A tryptophan on one of the target's strands is the most distinctive residue of this site, sharing the surface with tyrosines, isoleucines and several acidic side chains. The target was a YopX family protein from Barnesiella, and its partner was a 74-residue minibinder. Every structure and outcome described here was predicted by a model, and none was measured.

The target sequence: MNTSTKHRGLYRGKDIYNHWQYGYLVEDWIYGIDKEYIQVRESTVGICTGIEDRAGSPIYEGDTFEHQGHKFVVEYDPDCAGYVGKGIDKPTYQISGFDLHRMTMTGTIHD

The starting binder: SSNLEMPLVVRPDPGLPPDQKVMTVEVEGLVLDVIITDEQFRRLMKLSRRDPEAFLAEIRRLAAEQGVEPRPRQ

Backbone model:
């Protein structure tokens, strides 16, 4: 499994202009690389999974992808004790967290 | 659109001690930059969502104490 250690422990969230802010989460604020705290919408907050997608991009909670004609969202699944791709129209159709690195993230549920 | 507002931002300032920062708040279309300590920020961080009226009242109080006037957005 390919994981990105440079993004471990990081979060993202959308500000009121719908721009993604990346960094450390404190309450509903994101603390970024330039040492600014920016308030974000709590409903958009997602943690970095520690997994990179096929393109080498870090995968966050709420990222979406397509596979075999179905659309999936990256979510934590307590039954698997890990992140999975959960089918949006078929929640029982899941992509194993071990296979997420083979997918290309194409959007988020917050688009 | 007239309903857009700036996000709340807190940033360091080279002219301030490390435990003090500048909070930028838009109030009625004008911008206030107030100096806050880290202790004040921890409280204001929570207050901004939980009680926005109390948050703004505190921001106006700090601005008055500091002699800060609202300014237009850039």
């Amino acid at each position: 499994m390919n994981t990105s250690t440079k993004h471990r422990g990081l979060y993202r969230g959308k500000d009121i202009y719908n721009h993604w802010q990346y960094g450390y989460l404190v309450e509903d604020w994101i603390y970024g690389i330039d040492k600014e705290y920016i308030q974000v919408r709590e409903s958009t907050v997602g943690i970095c999974t520690g997994i990179e997608d096929r393109a080498g991009s870090p995968i966050y909670e709420g990222d979406t992808f397509e596979h075999q004609g179905h659309k999936f969202v990256v979510e934590y699944d307590p039954d698997c004790a890990g992140y999975v791709g959960k089918g949006i129209d078929k929640p029982t159709y899941q992509i194993s967290g071990f296979d997420l690195h083979r997918m290309t993230m194409t959007g988020t549920i917050h688009d | 659109s007239s309903n857009l507002e700036m996000p709340l931002v807190v940033r360091p300032d080279p002219g301030l001690p490390p435990d003090q920062k500048v909070m930028t708040v838009e109030v009625e279309g004008l911008v206030l930059d107030v100096i806050i300590t880290d202790e004040q920020f921890r409280r204001l961080m929570k207050l901004s969502r939980r009680d926005p009226e109390a948050f703004l009242a505190e921001i106006r109080r700090l601005a008055a104490e500091q002699g800060v006037e609202p300014r237009p957005r850039q």

The binder's first strand paired with a target strand, through backbone hydrogen bonds from binder L8 to target Q39 and from binder V10 to target Y37. Both binder residues also lay against the tryptophan, target W29, as did F41 and M45 from the binder's first helix. Each design was built on the best one so far, called the baseline, and all substitutions were in the binder.

The first design combined E5I and P12F, both in loops. E5 had touched target I16 and made a backbone hydrogen bond to target Y17, while P12 had rested on target K35. In predicted binding, the advantage went to the baseline by a wide margin. The model could not place the variant with confidence, so the contacts could not show which substitution was responsible.

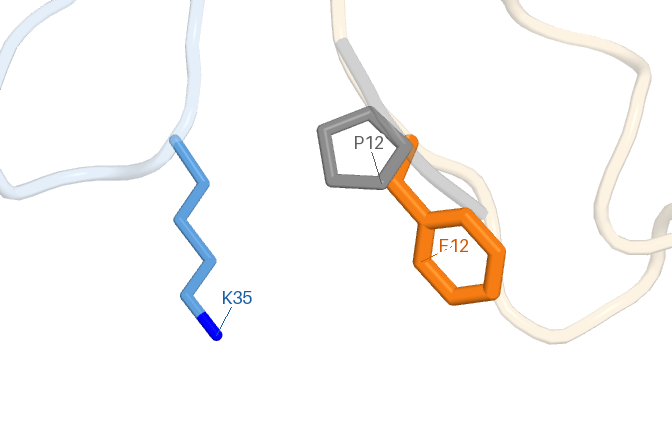
P12F beside target K35, with the old side chain in gray, the new one in orange and the target in blue. Throughout, dashed lines are the polar contacts of just the one model drawn; a bond that most other predictions lack is treated as absent in the text.

L8T came together with R42K. L8 had lain against target W29 and Q39, whereas R42, on the helix, had no lasting contact with the target. Relative to the baseline, the pair strengthened the predicted association, and this design became the new baseline. T8 kept the leucine's contacts and backbone bond, and K42 stayed uninvolved. Elsewhere, hydrogen bonds appeared from binder E26 to target Y17 and from binder S48 to target D28, while a few contacts near the strand's ends lapsed. Threonine favors strands and may have steadied this one, but neither substitution was tested alone.

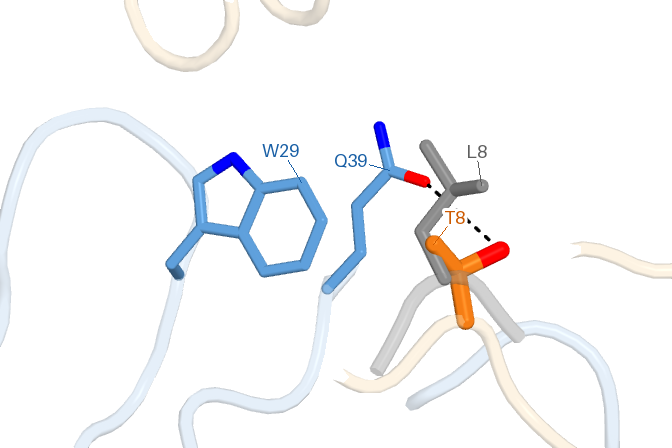
L8T with target W29 and Q39.

P7I replaced a strand proline that had touched target D15, Y17 and I38. With it installed, the design was predicted to be an inferior binder. The isoleucine reached target I16 but lost I38, and binder M23 came away from target W29. A short, branched side chain may have been unable to span this patch.

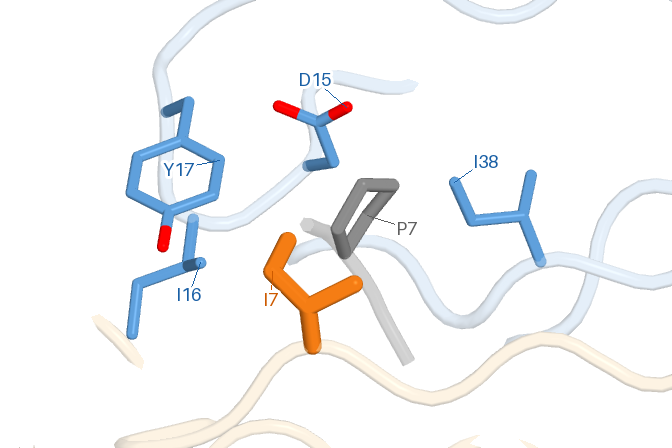
P7I with target D15, I16, Y17 and I38.

E5Q changed the loop glutamate that now leaned on target Y17. With this substitution, the binder was expected to hold the target more loosely. The glutamine only grazed target I16. Since the two side chains are nearly the same size, the charge may have helped to position the loop.

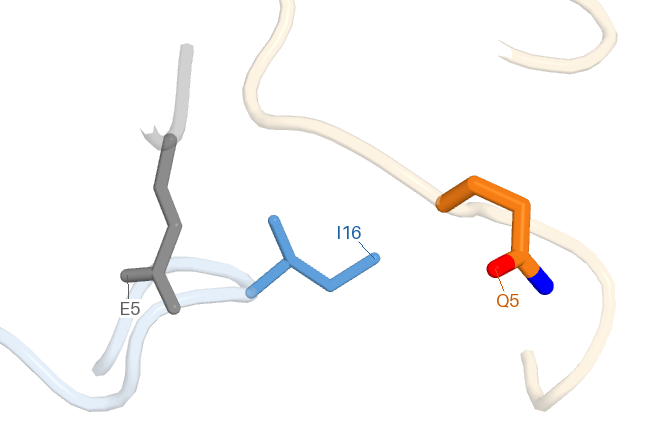
E5Q near target I16, with the old binder laid onto the new pose.

R11Q altered a strand arginine that had lain against target E36. Set against the baseline, the variant was at a large disadvantage in predicted binding. Glutamine still touched E36, so contact alone was apparently insufficient. The likely loss was a positive charge beside an acidic residue.

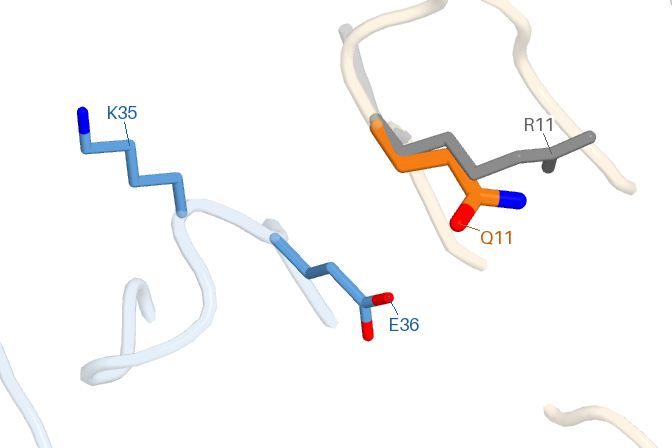
R11Q with target K35 and E36.

V9W replaced the strand valine that sat against target E36 and I38. Relative to the baseline, it greatly weakened the modelled association. The tryptophan kept I38 but lost E36, and binder P7 slipped off target D15 and I38. The large ring probably disturbed the seating of the strand, and new contacts nearby did not compensate.

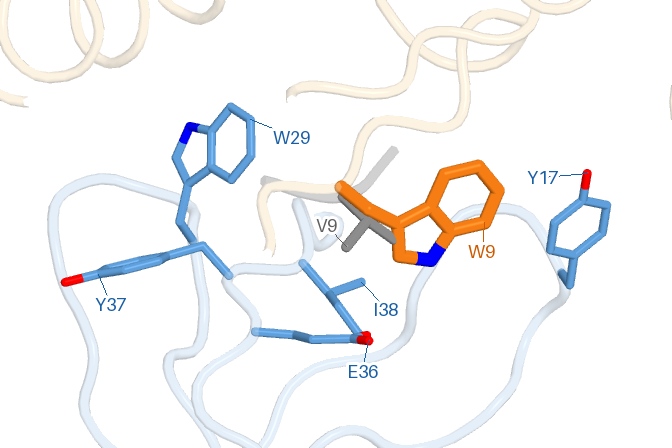
V9W with target Y17, W29, E36, Y37 and I38.

The next design joined T8I with S48A. T8 had contacted target W29 and Q39, and S48, on the helix, had hydrogen-bonded to target D28 and W29. With both installed, the model predicted a far inferior binder. I8 preserved the threonine's contacts, but A48 merely brushed target W29 and Q39. Removing the serine hydroxyl was a plausible cause, although position 8 lost a hydroxyl too, and the effects could not be separated.

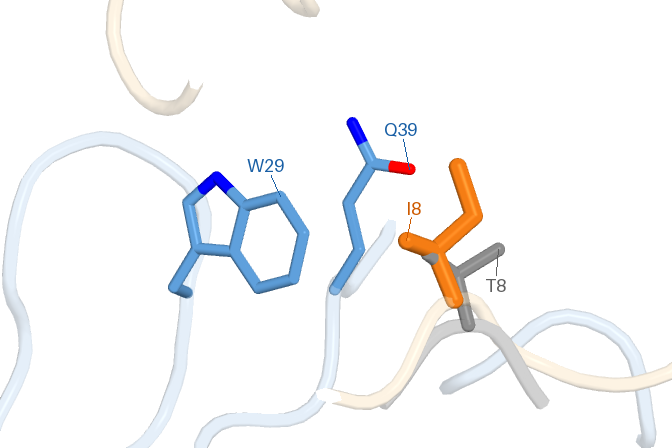
T8I with target W29 and Q39.

R11L returned to the arginine beside target E36. Once leucine was in place, the binder was predicted to bind far more loosely. No reliable bound arrangement emerged. Taken with R11Q, this suggested that neither a neutral polar group nor a hydrophobic one could stand in for the long, charged side chain.

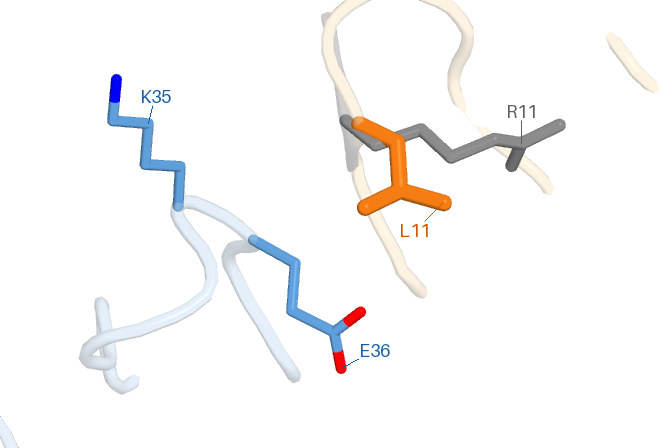
R11L with target K35 and E36.

K46R exchanged a helix lysine that had rested on target E27. In predicted binding it tied with the baseline, which was kept. The arginine made only glancing contact with E27. Either that contact mattered little, or a positive charge in the neighborhood was enough.

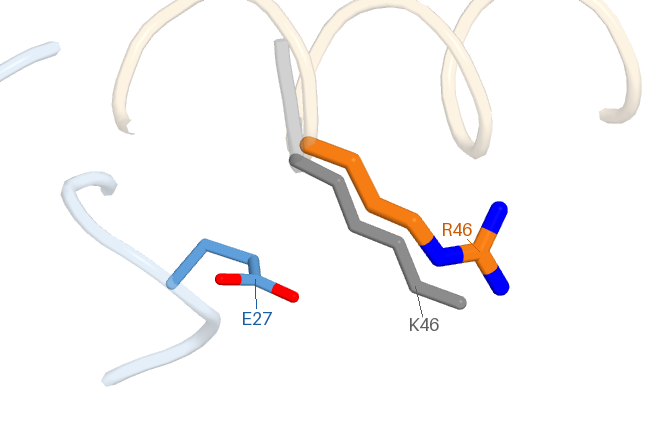
K46R with target E27.

P12H was paired with F41Y. In this baseline P12 only skimmed target K35, while F41 pressed against target W29 and Y37. The pair sharply weakened the predicted association, and the model found no convincing placement for the binder. An added hydroxyl might have been unwelcome among the aromatic rings. However, both designs that replaced P12 fared badly, so losing the loop's rigid proline was also a possible cause.

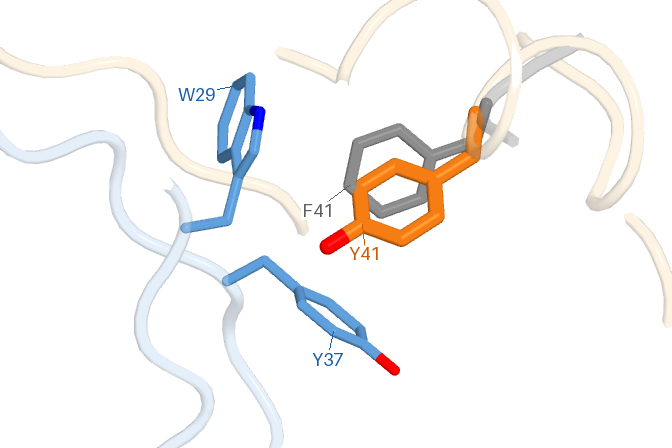
F41Y with target W29 and Y37, the variant laid onto the earlier design's pose.

F41I changed only that phenylalanine, the partner of target W29 and Y37. With it installed, the design was computed to be a poorer binder. The isoleucine made no consistent contact with the target, and binder F55 also lost touch with target W29. The phenyl ring seemed to supply the reach and flat surface that these aromatic residues needed.

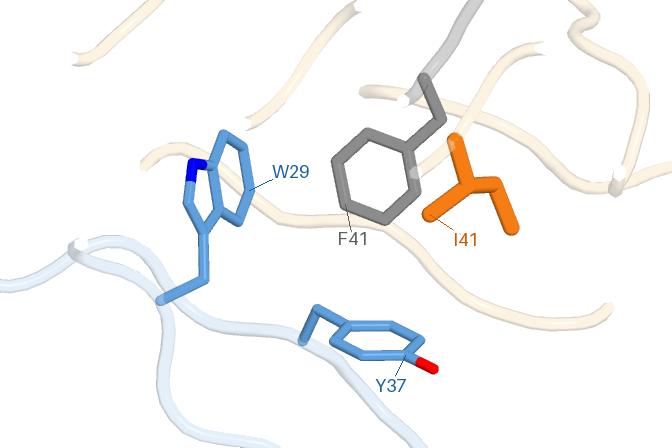
F41I with target W29 and Y37.

R49Y and R73H were made together. R49, on the helix, had formed salt bridges with target E27 and E42 and touched D28, while R73, in a loop, had just grazed target Y17. Carrying both, the binder was expected to bind much more loosely. Its position on the target became uncertain. Removing a positive charge from an acidic cluster was the likelier explanation, though this design alone could not establish it.

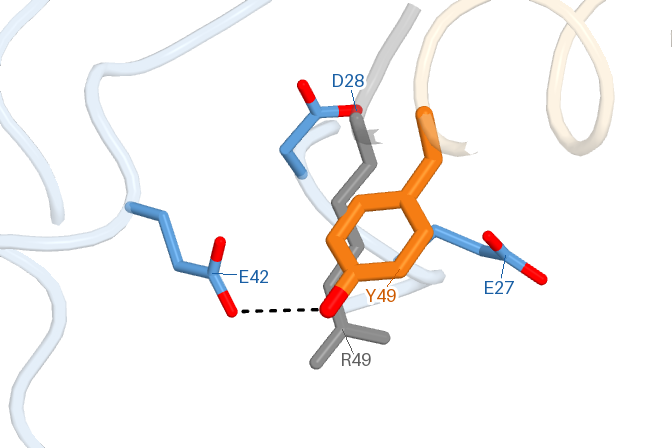
R49Y with target E27, D28 and E42.

V10W replaced the strand valine that touched target W29 and shared a backbone hydrogen bond with target Y37. The predicted result was a tie, so the baseline stood. The tryptophan kept the backbone bond and lay against Y37 in place of W29, while binder M45 also lost target W29. The gains and losses may have roughly cancelled, with the strand pairing intact.

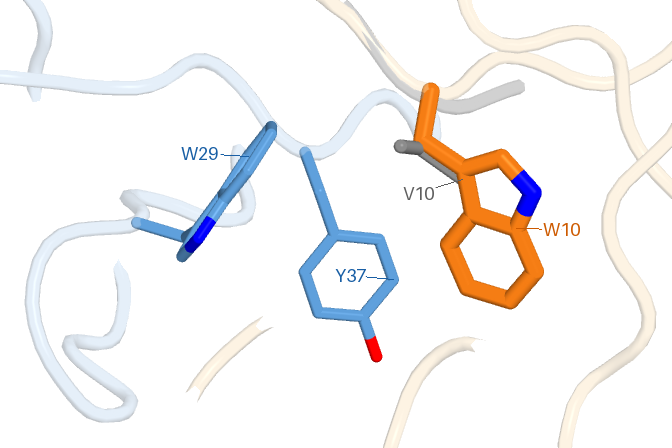
V10W with target W29 and Y37.

R49I changed only the arginine set among target E27, D28 and E42. Relative to the baseline, it severely weakened the computed association. The model settled on no trustworthy complex. Isoleucine cannot form salt bridges, so this supported the inference that the acidic cluster needed a positive partner.

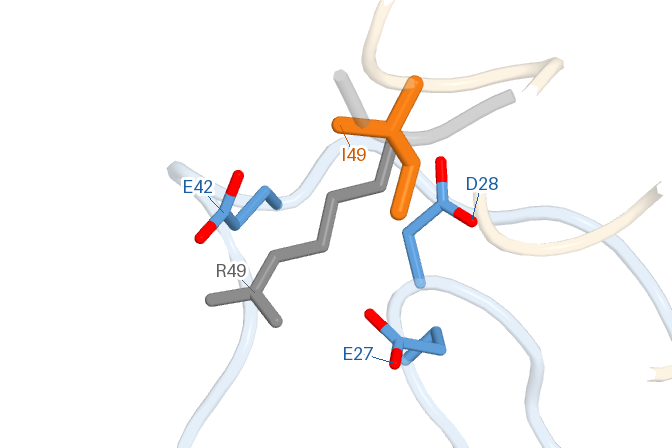
R49I with target E27, D28 and E42.

P7F revisited the proline lying against target D15, Y17 and I38. With it installed, the design was predicted to be a superior binder, and it became the baseline. The phenylalanine kept all of the proline's partners and added target I16. Isoleucine had reached I16 while giving up I38, so the benefit probably came from a ring broad enough to cover both, and not from hydrophobicity alone.

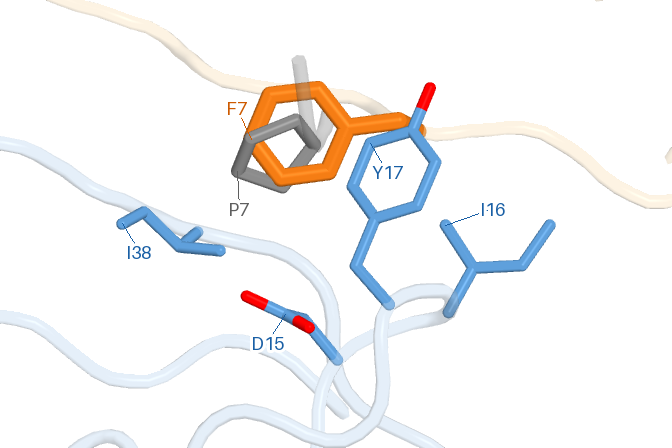
P7F with target D15, I16, Y17 and I38.

R11M was made on this new baseline, in which R11 both touched target E36 and formed a salt bridge with it. With methionine there, the binder was predicted to bind more loosely. The contact survived but the salt bridge did not. Methionine offers much of arginine's length without its charge, which again pointed to the charge as important.

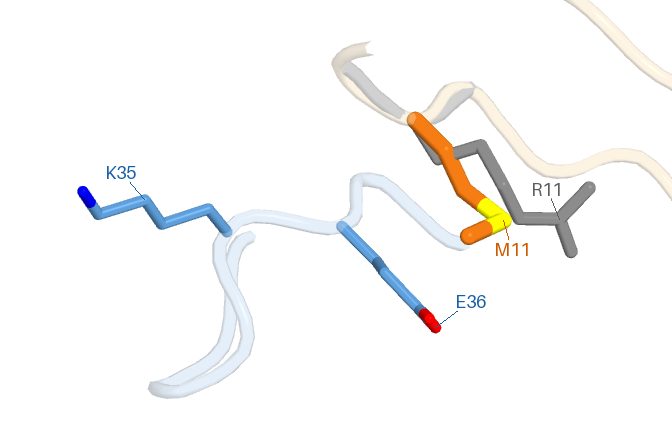
R11M with target K35 and E36.

The best design overall carried L8T, R42K and P7F. It was predicted to bind far better than the starting binder, and its interface was modelled with confidence.

Its sequence: SSNLEMFTVVRPDPGLPPDQKVMTVEVEGLVLDVIITDEQFKRLMKLSRRDPEAFLAEIRRLAAEQGVEPRPRQ

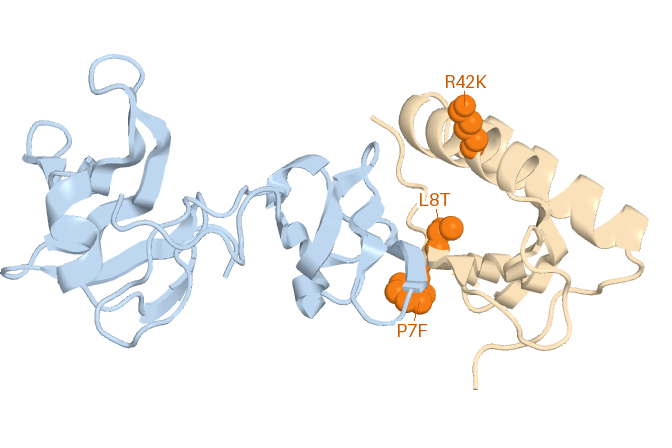
The whole final complex, with the target in pale blue, the binder in pale orange and the side chains that differ from the start as orange spheres.

The predictions favored a binder whose first strand paired, through the backbone at positions 8 and 10, with target Q39 and Y37. Along that strand they preferred phenylalanine at 7 to cover target D15, I16, Y17 and I38, a compact valine at 9, and arginine at 11 facing target E36. Threonine at 8 was favored, though it arrived together with K42, and position 10 accepted valine or tryptophan. On the helix, they favored phenylalanine at 41 against target W29 and Y37, arginine at 49 for target E27 and E42, and probably a hydrogen-bonding serine at 48. Either lysine or arginine served at 46.

The predictions argued against neutral residues at binder positions 11 and 49, tryptophan at 9, isoleucine at 7 or 41, and glutamine at 5. Replacing binder P12 also looked risky, although it was never changed alone.